A methionine set in a largely polar loop was the most distinctive residue of the binding site on the target, a DUF3010 family protein from the Rhizobium/Agrobacterium group. The starting design was a 92-residue minibinder.

Target sequence: MKTLGIELDSNRLCYVLASGSSPEDATVVGNGKLQIGETREADDVRKFSAELADLVQSLAPDRIAVKAKPENGQMRAGAAALKMEAILVAKTVCDVYFLTPQRLKRIEDNGELFAYLQGAWKAAIGGFDPPKKKPAAKGKAKAK

Starting binder sequence: MTELERVVEEIEEEIDELFEYADDEEDFRYAFYSLFDFIDYKINQADEEIQRKLRRVKRDAMNYLRRLVREGGFAQGRKKIVEEAKRIARSA

Backbone model:
Amino acid sequence: MKTLGIELDSNRLCYVLASGSSPEDATVVGNGKLQIGETREADDVRKFSAELADLVQSLAPDRIAVKAKPENGQMRAGAAALKMEAILVAKTVCDVYFLTPQRLKRIEDNGELFAYLQGAWKAAIGGFDPPKKKPAAKGKAKAK
Amino acid sequence: MTELERVVEEIEEEIDELFEYADDEEDFRYAFYSLFDFIDYKINQADEEIQRKLRRVKRDAMNYLRRLVREGGFAQGRKKIVEEAKRIARSA
Repeated sequence: MKTLGIELDSNRLCYVLASGSSPEDATVVGNGKLQIGETREADDVRKFSAELADLVQSLAPDRIAVKAKPENGQMRAGAAALKMEAILVAKTVCDVYFLTPQRLKRIEDNGELFAYLQGAWKAAIGGFDPPKKKPAAKGKAKAK
Repeated sequence: MTELERVVEEIEEEIDELFEYADDEEDFRYAFYSLFDFIDYKINQADEEIQRKLRRVKRDAMNYLRRLVREGGFAQGRKKIVEEAKRIARSA
């Protein structure tokens, strides 16, 4: 099973693709980051959206897991991060899970990855055992 | 079951998920702010009567969080905090 872990921060989407049958045997098979430009400029948003769609298609994850942040209040995600989150949900065809920081905080860092990828790594690992609730996937429309 | 009762049940289930593994003030603050977002989603989907009741639930939950912060109430532990949050939801 391949789980794509994502952490959104500022204008950056960081990702780690983990492959394995369990959290304990999972290995990194892809990682990196995307950045969104000016979120009120159509060309910048379209570029990010196309890059994200191409990335998800290329990585072909069975599941996406995102480190959650609140949308409001003192601990809220920044505006660019929320907009990238919405684009991600709109562009993916696989299940997307939002995982709380407290669910992820006991997962150890992966020493093979740079520091900026550790949140995405932990999301990928947490995604092997998601909460019992249904994924945050939106309703599907079958186009043809 | 009434629409209000179904929404309250959904809020209670969300509380269970959001507060899972919470063990310090930062964890609980994340859980409460995420709960407030969830209640806002339900408000936006509801008719006026249910909206009014859910706004009261959100206000009471926000006041509860403020009391927990002010009084060091996170020490009472996750089980009691979850029980009180659910009681607030059921008070609608």

All structures and outcomes came from comparing computed models, and none was measured. Each replacement was made in the binder, on the best design so far, called the incumbent.

## Round 1: V69L

The predicted affinity with V69L showed no real departure from the incumbent. Binder position 69 lay in helix 3, where neither valine nor the longer leucine made steady contact with the target. The extra carbon presumably had no bearing on the interface, and V69 stayed.

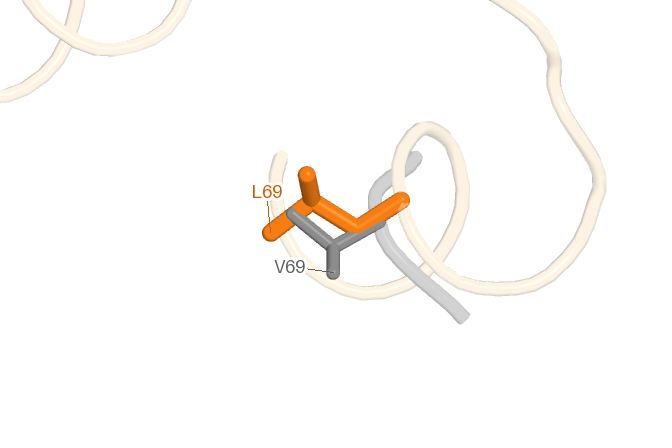
V69L is shown with the old side chain gray and the new one orange; target residues, blue in close-ups, are too distant to be drawn here. In every panel, a dashed line is a polar contact in that particular model; the text goes by what most predictions agree on, which may be fewer bonds.

## Round 2: E14A

In summary, E14A was a large predicted setback. In helix 1, binder E14 had formed a salt bridge with target K133, and with alanine there the complex could not be modelled reliably. Loss of the charge pair was a plausible cause, though the uncertain structure could not confirm it. E14 was retained.

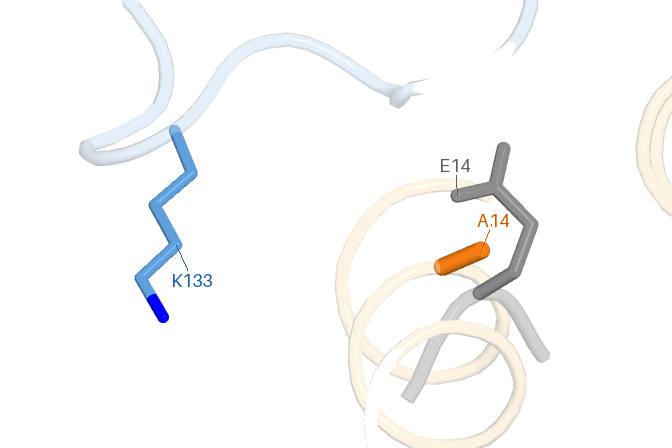
E14A is shown with target K133.

## Round 3: D24E

As for D24E, the binder was predicted to bind about as well as before. Binder D24, in the loop between helices 1 and 2, paired with target K105, and glutamate preserved that salt bridge. The loop apparently accommodated a longer acid without profiting from it, so the incumbent stood.

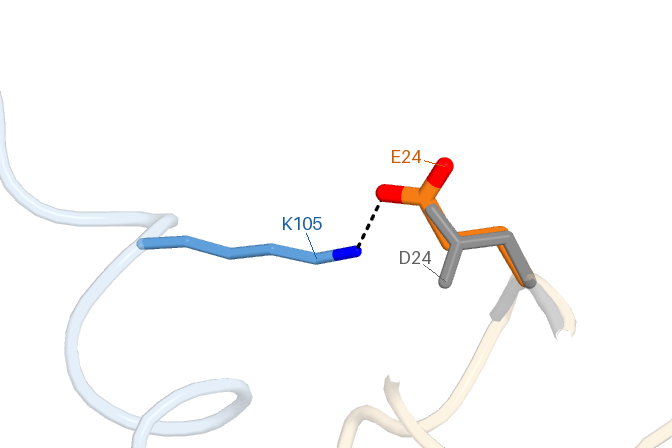
D24E is shown with target K105, the old binder laid onto the new pose.

## Round 4: L18I

The modelled interaction of the L18I variant lost strength against the incumbent. Binder L18, in helix 1, hydrogen-bonded through its backbone to target Q102, and isoleucine did the same, so the contacts did not explain the loss. Branching closer to the backbone may have suited the helix less well. Leucine was kept.

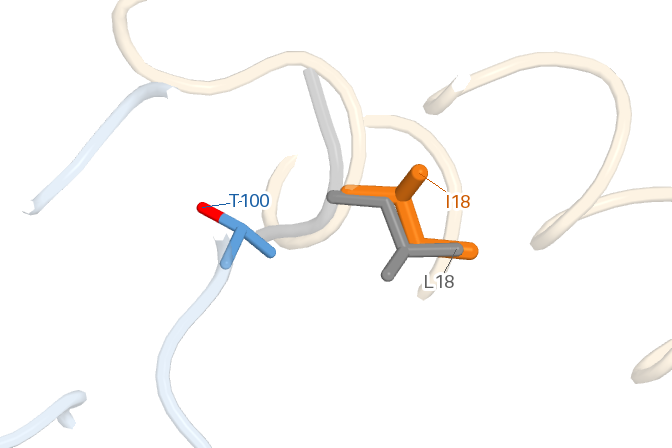
L18I is shown with target T100.

## Round 5: E14K

The predicted affinity with E14K declined from that of the incumbent. Lysine put a positive charge where binder E14 had paired with target K133, and no dependable binding arrangement emerged. Since alanine had fared even worse, the missing acid was a likelier common cause than repulsion alone. The replacement was dropped.

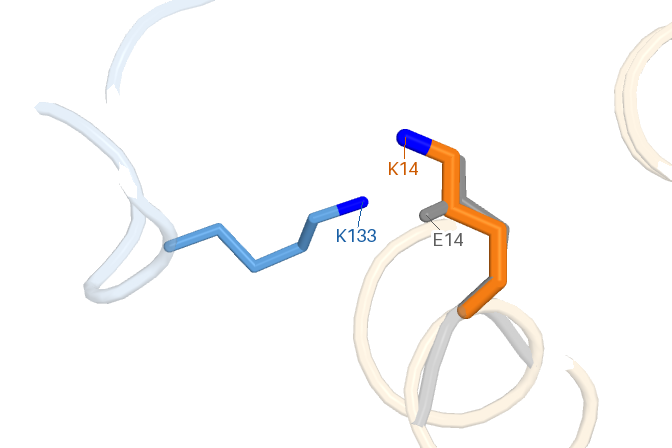
E14K is shown with target K133, the variant laid onto the earlier design's pose.

## Round 6: E17D

E17D amounted to a neutral change in the predictions. Binder E17, in helix 1, lay against target P131 and K133 and formed a salt bridge with the lysine. The shorter aspartate kept the packing but gave up the bridge, which suggested that this particular charge pair contributed little. E17 remained.

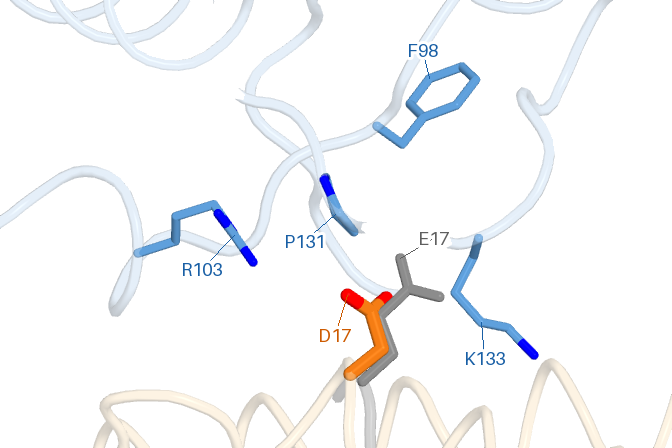
E17D is shown with target F98, R103, P131 and K133.

## Round 7: R29M

With R29M, the binder ended up binding better in the model. Binder R29, in helix 2, had hydrogen-bonded to target Q74. Methionine instead rested against target M75, while binder Y33 picked up a hydrogen bond to Q74. A flexible, nonpolar side chain probably suited the target methionine, and the glutamine still had a polar partner. R29M was carried forward.

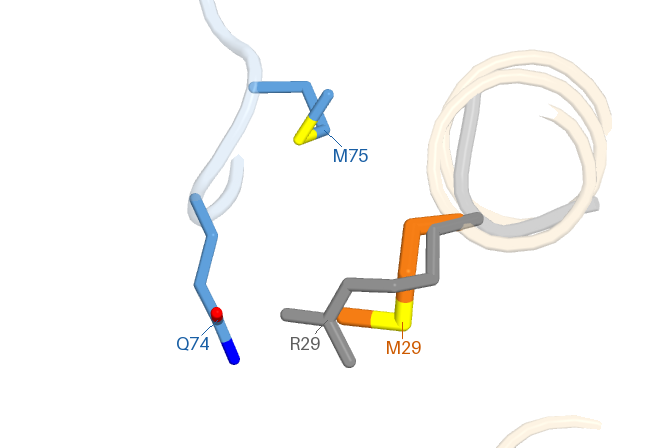
R29M is shown with target Q74 and M75.

## Round 8: S34K

The computed interaction of the S34K variant lost a great deal of strength against the incumbent. Binder S34, in helix 2, only grazed target P70, and the lysine variant could not be placed on the target with confidence. A positive charge may have been unwelcome beside that proline and target K69, though no reliable contacts were available to show it. The incumbent was unchanged.

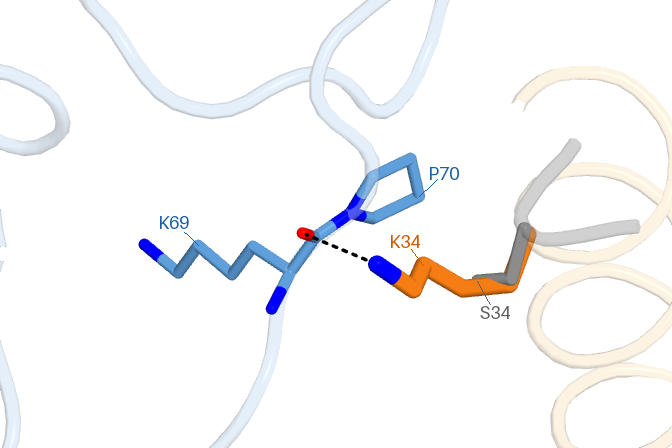
S34K is shown with target K69 and P70.

## Round 9: Y21W

The expected affinity with Y21W fell below the incumbent's. Binder Y21, in the loop after helix 1, lay against target R103 and R106, whereas tryptophan kept only R103. Aromatic rings pair well with the flat charged group of arginine, but the bulkier indole seemingly fitted this spot less well. Tyrosine stayed.

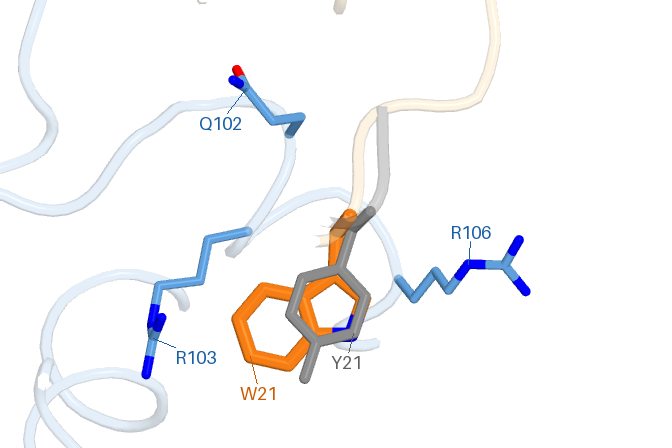
Y21W is shown with target Q102, R103 and R106.

## Round 10: A22V

In summary, A22V was a predicted improvement. At this binder loop position, alanine and valine alike only brushed target Q102, so the contacts offered no explanation. Valine may have steadied the loop that presented binder Y21 and D24 to the target. A22V joined R29M in the incumbent.

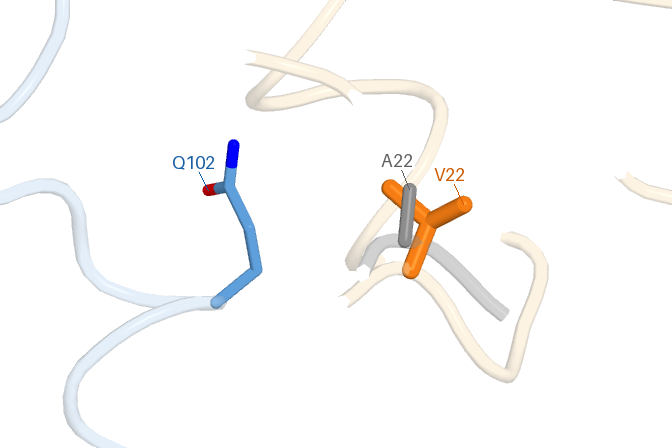
A22V is shown with target Q102.

## Round 11: S34F

As for S34F, the binder was predicted to bind better. Where binder S34 had scarcely reached target P70 from helix 2, phenylalanine settled against A68, K69, P70, T100 and P101. Elsewhere, binder D27 gained packing with target K105, and binder Y30 lost its packing with target K69.

The ring probably filled space between the two target prolines that serine had left open. Set beside the lysine result, this suggested that the spot accepted bulk when it was nonpolar. S34F was carried forward.

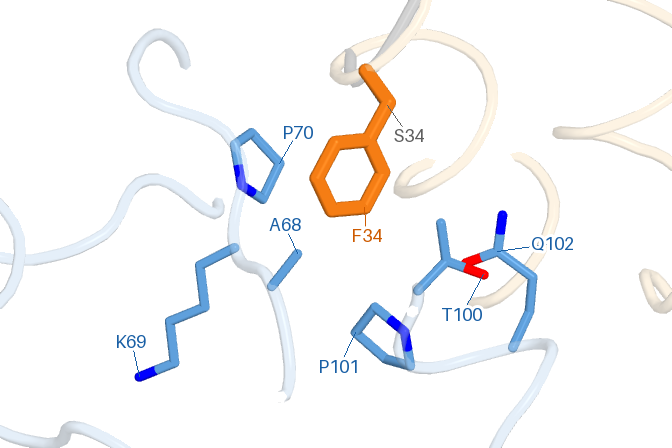
S34F is shown with target A68, K69, P70, T100, P101 and Q102, the old binder laid onto the new pose.

## Round 12: A31N

The modelled interaction of the A31N variant was far weaker than the incumbent's. Binder position 31, in helix 2, made only glancing contact with target Q102 before and after, but its surroundings shifted. Binder L18 lost its backbone hydrogen bond to Q102, and binder D27 and Y30 lost their packing with target K105 and P101, respectively.

New packing of binder D23 against K105 and of Y30 against Q102 evidently did not compensate. The larger, polar asparagine may have crowded a close-fitting part of the interface, and alanine was kept.

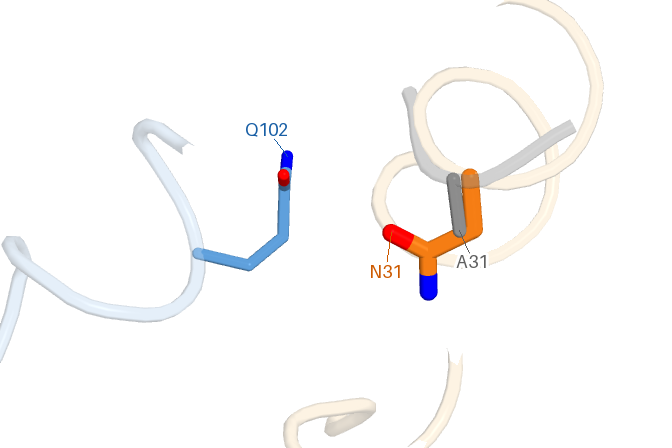
A31N is shown with target Q102.

## Round 13: R66N

The predicted affinity with R66N stayed about level with the incumbent's. Neither arginine nor asparagine at this position in binder helix 3 engaged the target consistently, which probably explained why removing the charge mattered so little. The replacement was not adopted.

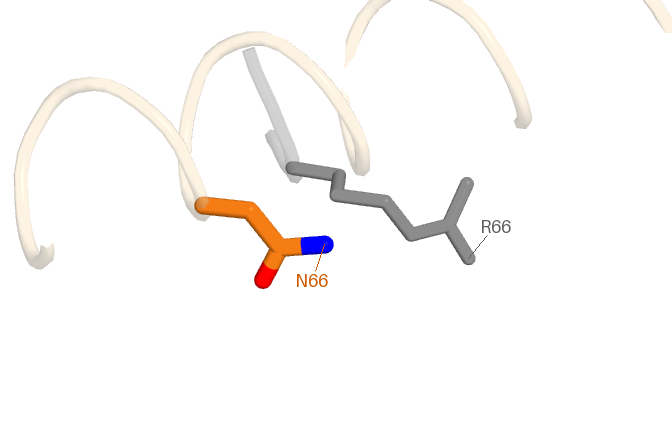
R66N is shown with no target residue near enough to be drawn.

## Round 14: D27Q

D27Q amounted to a setback in the predictions. Binder D27, in helix 2, sat against target Q102 and K105 and formed a salt bridge with the lysine. Glutamine preserved the packing, and binder V22 gained packing with Q102, but the neutral amide could not supply the bridge. The negative charge therefore seemed to matter, and D27 stayed.

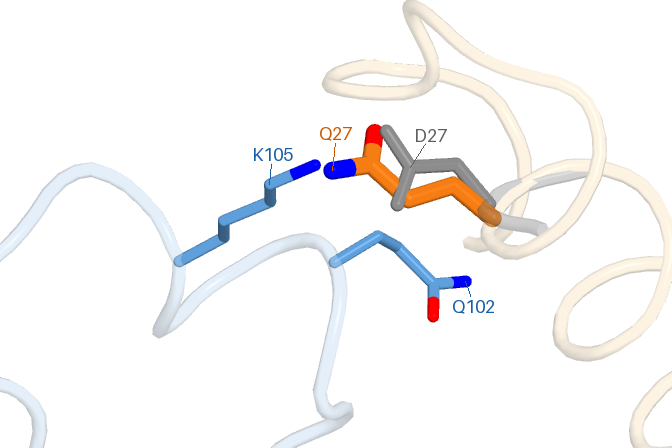
D27Q is shown with target Q102 and K105.

## Round 15: E13Q

With E13Q, the binder was expected to bind much as before. Binder E13, in helix 1, had only skimmed target A141, and glutamine made no lasting contact. This acid had no salt bridge to the target to lose, so its charge was probably dispensable. The incumbent stood.

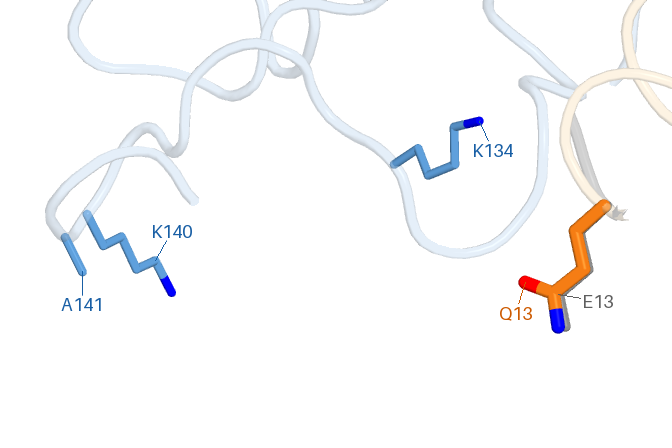
E13Q is shown with target K134, K140 and A141.

## Round 16: D27W

The computed interaction of the D27W variant weakened sharply against the incumbent. Tryptophan reached target P101 as well as Q102 and K105, but the salt bridge from position 27 to K105 disappeared, as did the one from binder D24. Binder Y33 also lost its packing with target Q74.

Binder Y21 gained a backbone hydrogen bond to K105 and binder V22 gained packing with Q102, without making up the deficit. Like glutamine, tryptophan removed the charge, and its bulk probably added to the harm by disturbing neighbouring contacts. D27 was retained.

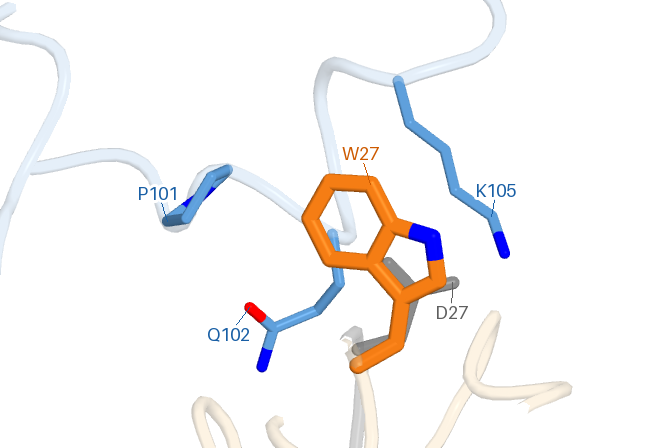
D27W is shown with target P101, Q102 and K105.

## Round 17: D24E

The predicted affinity with D24E, now tried alongside A22V, R29M and S34F, showed no real departure from the incumbent. Either acid in the binder loop again formed the salt bridge with target K105, so side-chain length appeared unimportant here. D24 remained.

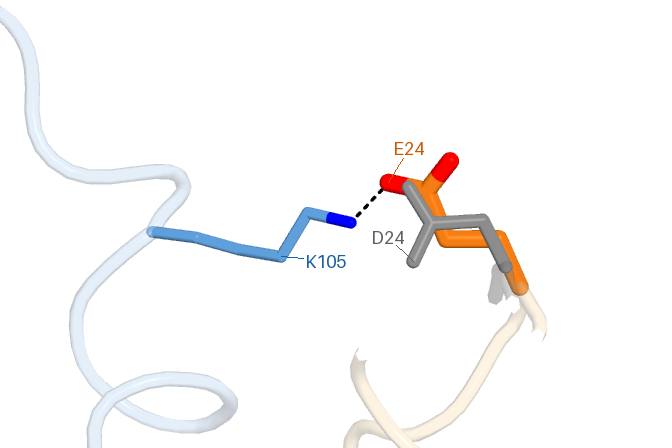
D24E is shown with target K105.

## The final design and what the predictions favored

The best design overall carried A22V, R29M and S34F. It was predicted to bind far better than the start, and its interface was modelled with confidence.

Final binder sequence: MTELERVVEEIEEEIDELFEYVDDEEDFMYAFYFLFDFIDYKINQADEEIQRKLRRVKRDAMNYLRRLVREGGFAQGRKKIVEEAKRIARSA

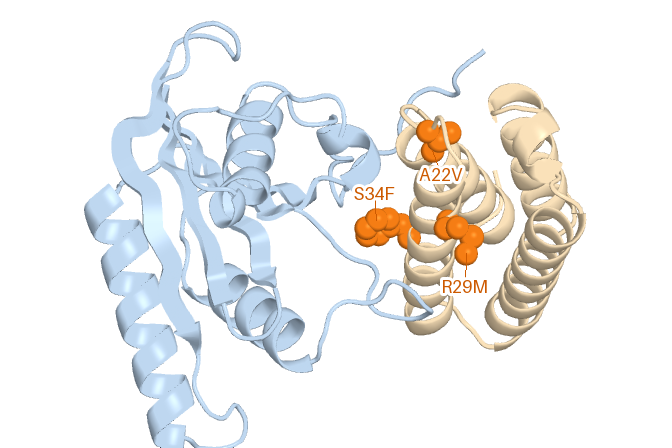
The whole final complex is shown with the target pale blue, the binder pale orange and the side chains that differ from the start as orange spheres.

The predictions favored nonpolar and aromatic side chains along binder helix 2: methionine at 29 against target M75, and phenylalanine at 34 against target P70 and P101. Binder Y30 and Y33 shared that surface, and binder D37 hydrogen-bonded to target E71 and N72, though these three were never varied.

The target's basic stretch was best met by aspartate at binder position 27 and either acid at 24, both facing target K105. Tyrosine at 21 lay against target Q102, R103 and R106, and the untested binder E20 paired with R103. Around target Q102, the models preferred leucine at binder position 18, valine at 22 and a small alanine at 31. They also favored glutamate at 14, although its salt bridge to target K133 was not among the final contacts.

The changes to avoid, by these predictions, were removing the acid at binder position 14 or 27 and introducing lysine at 34, asparagine at 31, isoleucine at 18 or tryptophan at 21 or 27. The replacements tried at 13, 17, 66 and 69 made little difference.